# Fitting a nanobody to a bacterial peroxiredoxin

How do you grip a surface that is both greasy and charged? That is the problem posed by this site on a thioredoxin-dependent peroxiredoxin from Cytophagales, where leucines and aromatic rings lie among lysines and carboxylates. A binder has to cover the hydrocarbon without stranding the polar groups.

Here is the target: MQETTITINYRQNLDRLKEQLKTMLPDKTRNDFAAYEQVLKTSYPNPLRLHKGDRAPDFILSDGNGTRVRLKDQLKKGKVVLVFYRGEWCPYCNLQLNLYQKILGDLKILGASLLAVSPQRLDKSLLMQQKHDLRFSVLSDPGNHVARQYTTVFKYSEEAVATLKGLGYDFESFYEDKSKDLPIPSVFVIDTDQTVLWAKTEGGDYKNRVDPMEILGILKR

And here is our starting nanobody: QVQLVETGGGLVQTGGSLRLSCKASGRTVVIDREGWFRQAPGKERDFVAKIWVFSETTTYADSVKGRFTISRDNASNMVYLLMNNLKPEDTAVYYCAADSLFPRKVRGPNEYDYWGQGTQVTVSS

The predicted pose of the binder on its target:
């Protein structure tokens, strides 16, 4: 049994994170988030707009250093793993991208690159990248212009924003676009001809994310 | 409120080893990342190593890669820096730092919530 399999398993790491959150959050705060989660889970049963066989829309987005990255240019080099996430304030996004960094070497051996996309300001995308020493592109999509073509974009509730503010997060400071719109987190694997090979989301279950080993499995087919 | 106390510093010869320890007390927050920094005389404080608690992912400054190891014991709330093959340029005051999971404000990547008072490491030639 390889220890790297255990250390990169998303669900096992999520269970550890959940245990820590239970010890630090007041019961009311935890109950409030549970209620918001329940509504979100039932609101978006089929959030993906693109599926296997669809053409992936091209885009050009910037990373936190101002470097422009074009999907078509990346596809000339191999398959692309494209990840939509919410922001650096989200501990589940932090876990997801941290674990995806651990498989980046394997992705490169398989000829694939990874692009992570959120509606955050450039400096917040840079913060995420620097926090976890991410060596893949962490891109800003202000207004969710790219994300809307791939997945559902929903309005984060005023109640959830207020609850985060009580924990010390200034949610609005993460976004130039003040709509409070967030993408439903999702992962796409795109072939060199812009064809979607695979797409997966956990929908409104925003704590759960695609396991790194599942992505590697798709790329090995 | 968290207090961080470093121990294990001292005088060591070139090529030697030391293990620094950092004990966290005051259990009012959940720590999600911890790091070691150092400050040599007349220089700015420099990054040495960090660990993200939930995945145990570690990152090192280029100058210490392969020689230093950061680790954490979650049961005791201890973080360690094992320093091998020490060189005179490693001479510095070493600081433990920690950051909370839910900070009250957005922070830059080099900003930590809590800092220790430091421990001196001197590497003789």

Numbering runs sequentially along each chain, without an antibody scheme. Every structure and every shift in binding I describe is computed, with nothing measured. Each round modifies the best design so far, which I call the baseline.

## Round 1: V30→S and K50→Y

With V30→S and K50→Y in place, the binder is predicted to fall far below the baseline. V30, in CDR1, rests against target Q20 and M24, while K50, in CDR2, forms a salt bridge with target D133 and hydrogen bonds to the backbone of Q130 and K131. The variant has no reliable placement. Losing either the hydrophobic cover or the charge could be responsible.

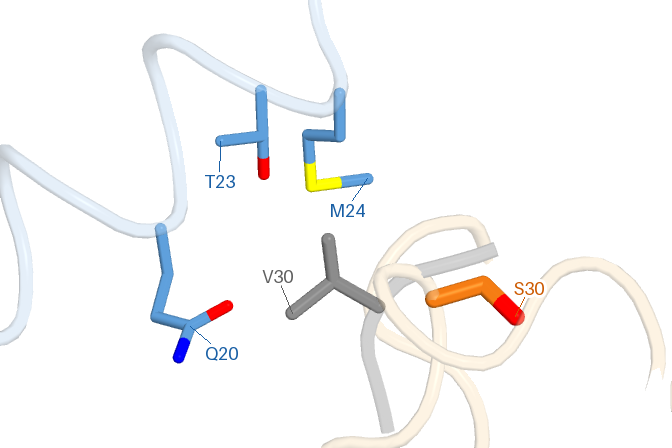
V30→S near target Q20, T23 and M24, laid onto the earlier pose, with the old side chain gray, the new one orange and target residues blue. Here and below, any dashes link polar atoms that lie close in one sampled model; the text counts only contacts that most of the models share.

## Round 2: K50→R and L101→Q

My read on K50→R with L101→Q: a large predicted loss in affinity. Arginine keeps the charge but has a broader tip. Glutamine puts a polar amide in CDR3, where L101 touches target L21 and bonds through its backbone to Y169. Either might fit poorly, but without a trustworthy pose we can't tell.

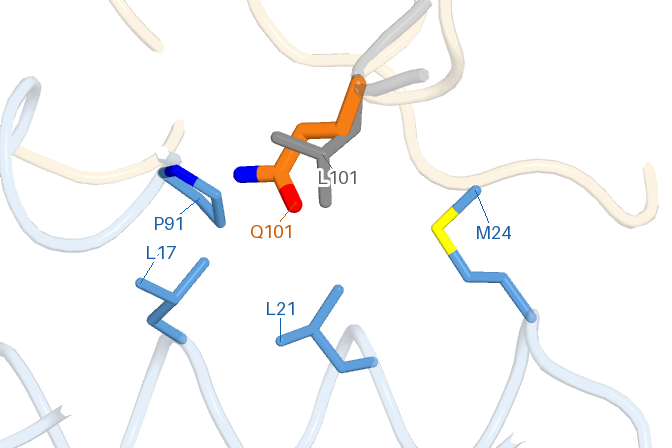
L101→Q laid onto the earlier pose, near target L17, L21, M24 and P91.

## Round 3: R104→K and P109→A

Per the model, binding after R104→K and P109→A stays about level. Both sit in CDR3. Lysine grazes target G168 as arginine does, and alanine takes over proline's contact with Q130. Little changes, and we keep the baseline.

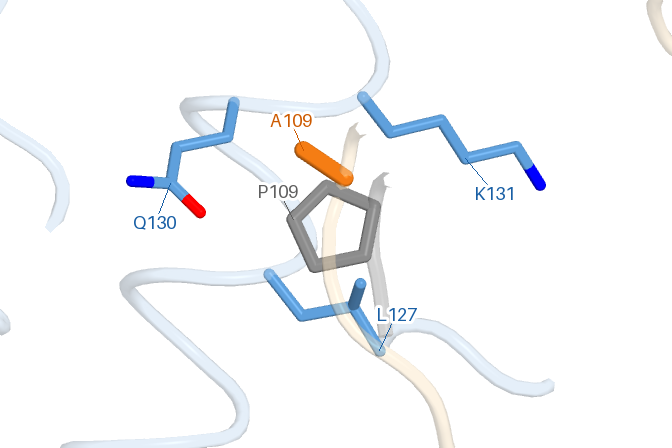
P109→A beside target L127, Q130 and K131.

## Round 4: L101→Y and G108→M

If we make L101→Y and G108→M, the baseline is expected to be much the better binder. A bulky ring replaces the leucine against target L21, and a long side chain replaces a CDR3 glycine that only brushes L127. Crowding is plausible, though the variant's position is too uncertain to show it.

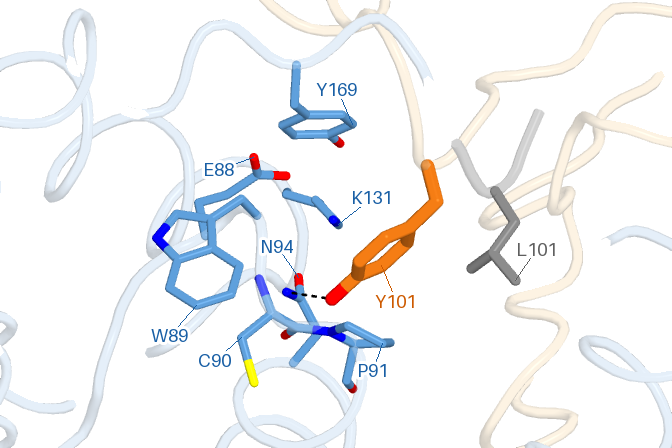
L101→Y with target W89, P91, N94 and Y169 nearby.

## Round 5: R33→K and K50→S

With R33→K and K50→S, the binder is predicted to underperform the baseline. CDR1 position 33 skims target K131 either way. Serine at 50, however, makes no lasting contact, the pose shifts, and binder T59 also lets go of target D133. I suspect lysine's reach and charge anchor this edge.

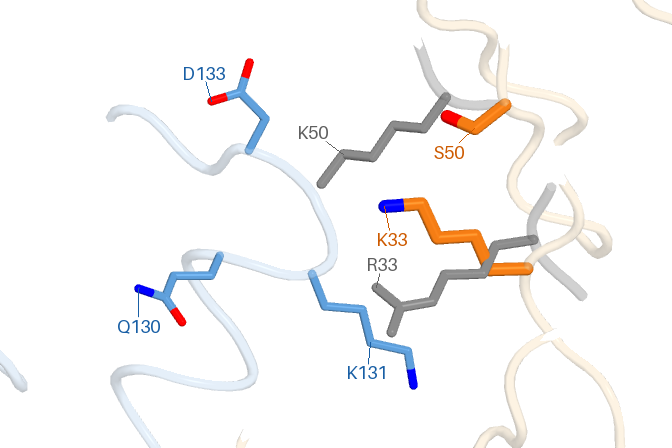
K50→S and R33→K facing target Q130, K131 and D133.

## Round 6: F54→Y and R104→N

Here's my read on F54→Y with R104→N: probably a steep drop in computed affinity. F54, in CDR2, lies against target L17 and Q20, its backbone bonded to R16. Tyrosine adds a hydroxyl that may be costly to bury, while asparagine removes a charge near target G168. No dependable pose emerges to separate these effects.

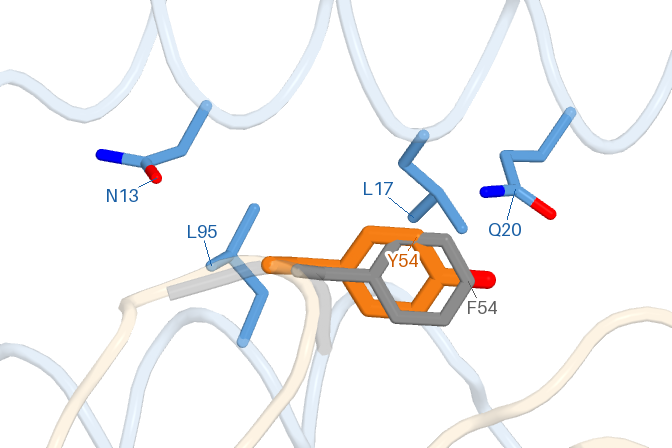
F54→Y among target N13, L17, Q20 and L95.

## Round 7: I31→L and W52→F

Per the model, I31→L and W52→F move binding upward. CDR1 position 31 has no persistent target contact before or after. In CDR2, tryptophan touches target N94, L95, N98 and H132, whereas phenylalanine sits against K131 and H132.

Binder R104 gains a salt bridge to target E88 and a backbone hydrogen bond to L167, although it nears the positive K131 and binder T59 loses its packing against D133. Perhaps the smaller ring lets the loops settle differently, but L31 could contribute too. Both substitutions enter the baseline.

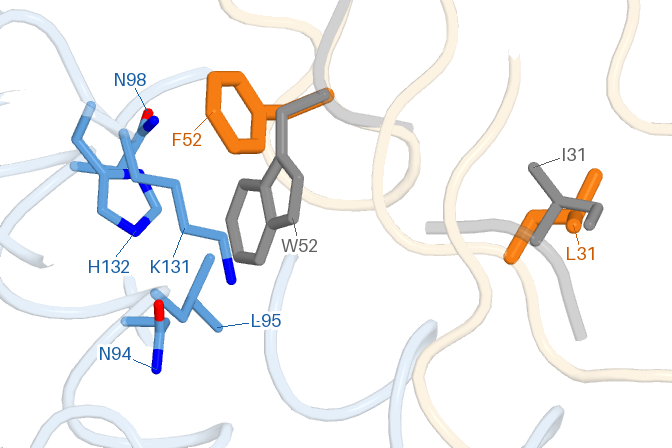
W52→F and I31→L, with target N94, L95, N98, K131 and H132.

## Round 8: F102→Y and R104→K

If F102→Y and R104→K go in, we expect the baseline to be outperformed. At CDR3 position 102, tyrosine keeps the contacts with target L21, L25, L167 and Y169 but loses P91. K104 keeps the backbone bond to L167 and stays near K131, giving up the E88 salt bridge and the G168 contact. Binder V30 now reaches target L21. These contacts don't readily explain the gain, and we carry both substitutions forward.

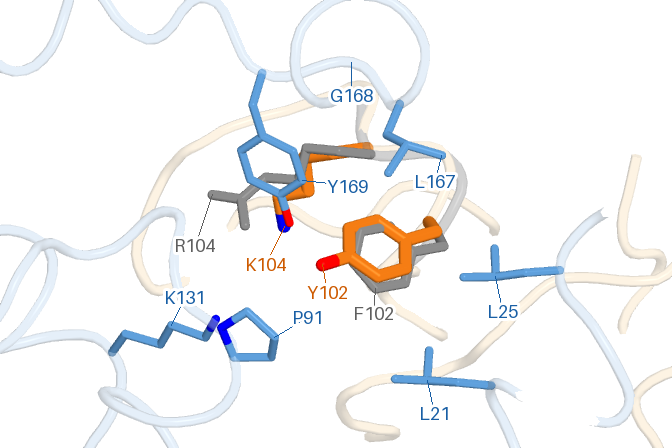
F102→Y and R104→K near target L21, L25, K131, L167 and Y169.

## Round 9: T28→M and K104→L

With T28→M and K104→L, the binder appears far weaker than the baseline in the prediction. T28, in CDR1, touches target M24, and K104 lies along Y169. Both replacements are greasier, yet no convincing complex forms. As with asparagine earlier, position 104 may miss a long, positive side chain.

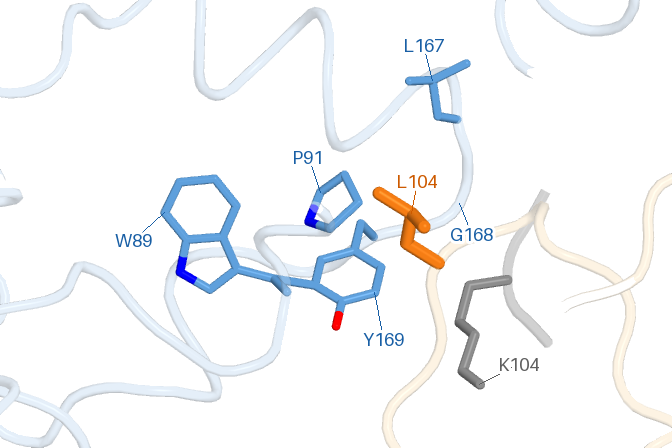
K104→L near target W89, P91, L167, G168 and Y169.

## Round 10: F52→I and T59→Q

My read on F52→I with T59→Q: a major loss in predicted affinity. Isoleucine removes the flat ring against target K131 and H132, and glutamine lengthens the CDR2 residue that hydrogen bonds to D133. Either could upset this patch, and the model can't place the variant with any assurance.

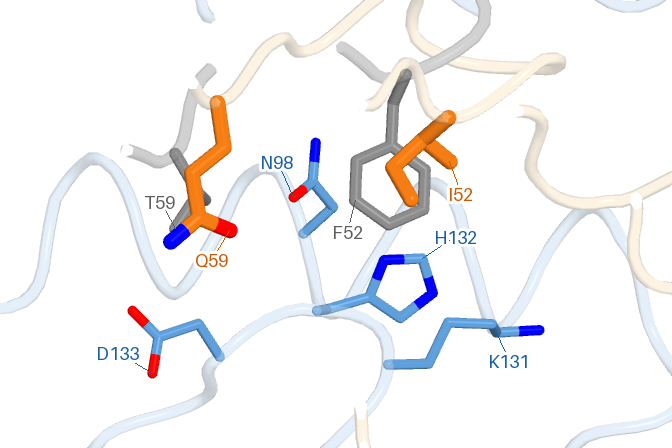
F52→I and T59→Q beside target N98, K131, H132 and D133.

## Round 11: T57→I and P103→G

Per the model, T57→I and P103→G send binding sharply downward. In CDR2, isoleucine still touches target N98 and K102 but lacks threonine's hydroxyl to bond with them. Binder S55 also loses its backbone bond to K102. In CDR3, where proline barely meets target L167, glycine forms a backbone bond to it, but K104 loses its own, along with its Y169 contact. Lost hydrogen bonds and a looser loop may both matter.

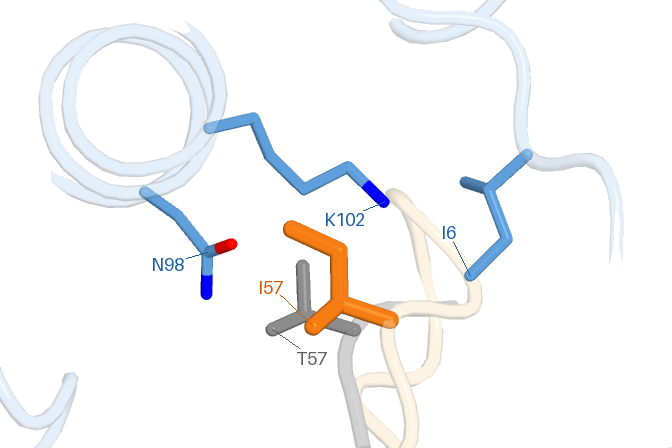
T57→I near target I6, N98 and K102.

## Round 12: F54→Y and S55→K

If we adopt F54→Y and S55→K, the baseline should bind far better, by the model's estimate. The hydroxyl returns near target L17. Meanwhile a long cation replaces the small CDR2 serine that bonds to target N98 and K102 and touches L99. Crowding or repulsion from K102 is conceivable, but the pose is unresolved.

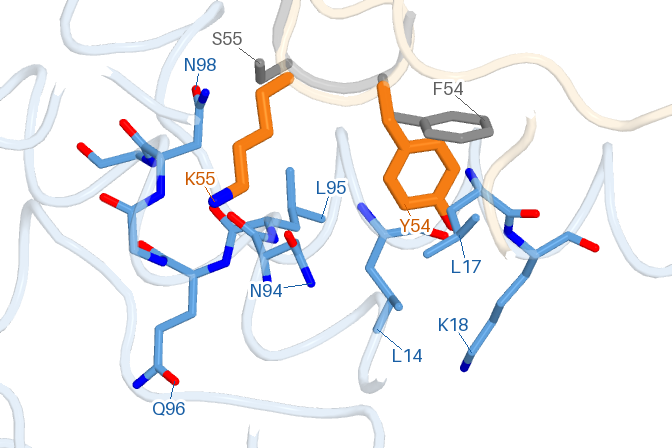
S55→K and F54→Y laid onto the earlier pose, near target L17, L95, N98 and L99.

## Round 13: F52→W and P109→G

With F52→W and P109→G, predicted binding falls well short of the baseline. The larger ring returns where phenylalanine meets target K131 and H132, and flexible glycine replaces the proline against L127 and Q130. No credible pose results. Tryptophan is accommodated in the starting design, so I wouldn't blame it alone.

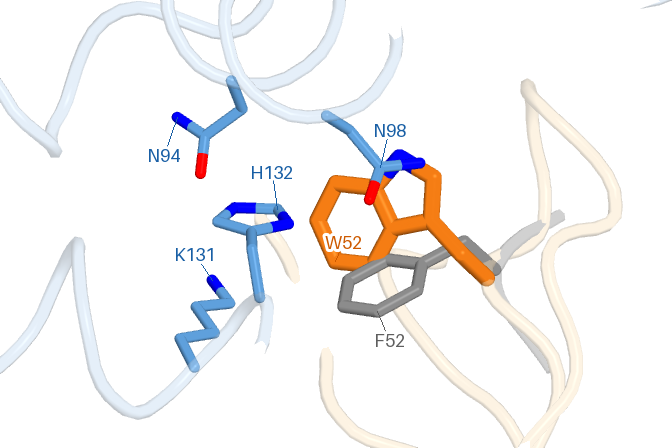
F52→W beside target N94, N98, K131 and H132.

## Round 14: F54→I and L101→V

Here's my read on F54→I with L101→V: probably a gain in modelled affinity. Isoleucine keeps phenylalanine's contacts with target R16, L17 and Q20 and adds N13. Valine preserves leucine's current contact with P91 and its backbone bond to Y169.

Binder E56 gains a salt bridge to target R16, T59 returns to lie against D133, and Y102 reaches P91, while T57 loses some packing against N98. Smaller hydrophobic side chains may let their neighbours approach more closely. We keep both.

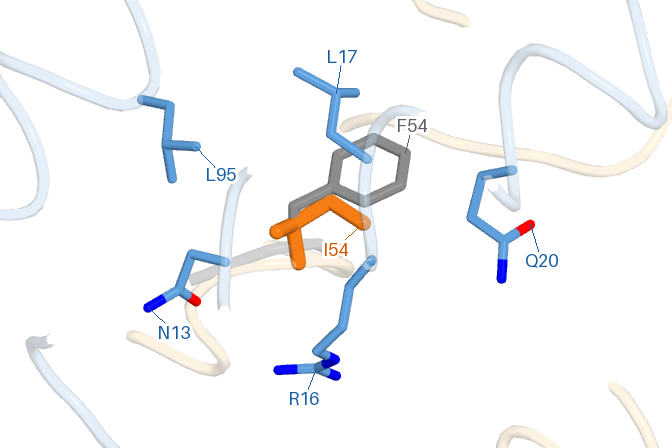
F54→I among target N13, R16, L17, Q20 and L95.

## What this target asks of a binder

The best design combines I31→L, W52→F, F54→I, L101→V, F102→Y and R104→K, and is predicted to bind far better than the start.

Its sequence is: QVQLVETGGGLVQTGGSLRLSCKASGRTVVLDREGWFRQAPGKERDFVAKIFVISETTTYADSVKGRFTISRDNASNMVYLLMNNLKPEDTAVYYCAADSVYPKKVRGPNEYDYWGQGTQVTVSS

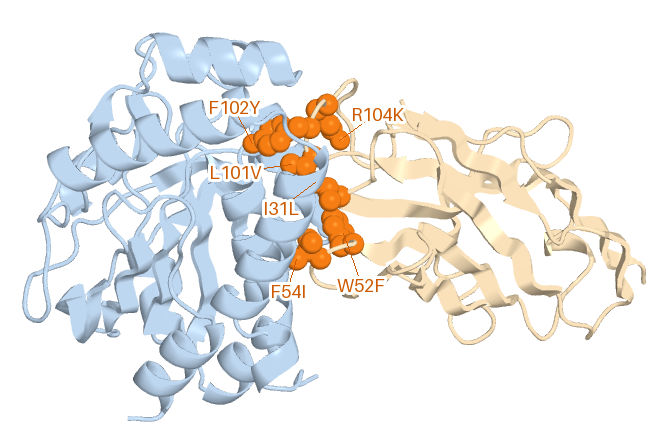
The final complex, with the target pale blue, the binder pale orange and side chains that differ from the start as orange spheres.

Because substitutions come in pairs, individual preferences remain inferences. For nonpolar contact, the predictions favor compact, branched side chains at binder 54, against target L17 and Q20, and at 101, against P91. They favor phenylalanine at 52, beside target K131 and H132, and tyrosine at 102, across L21, L25, L167 and Y169.

For polar contact, they favor binder K50 and T59 at target D133, D32 at K131, E56 at R16, and the small hydroxyl-bearing S55 and T57 at N98. Binder 104 appears to suit a long, positive side chain along target Y169.

The predictions argue against replacing K50, even with arginine, and against tyrosine at 54, a polar or bulky residue at 101, and glycine in place of the CDR3 prolines. What they favor overall is modestly sized hydrophobic contacts with the surrounding hydrogen bonds and salt bridges kept in reach.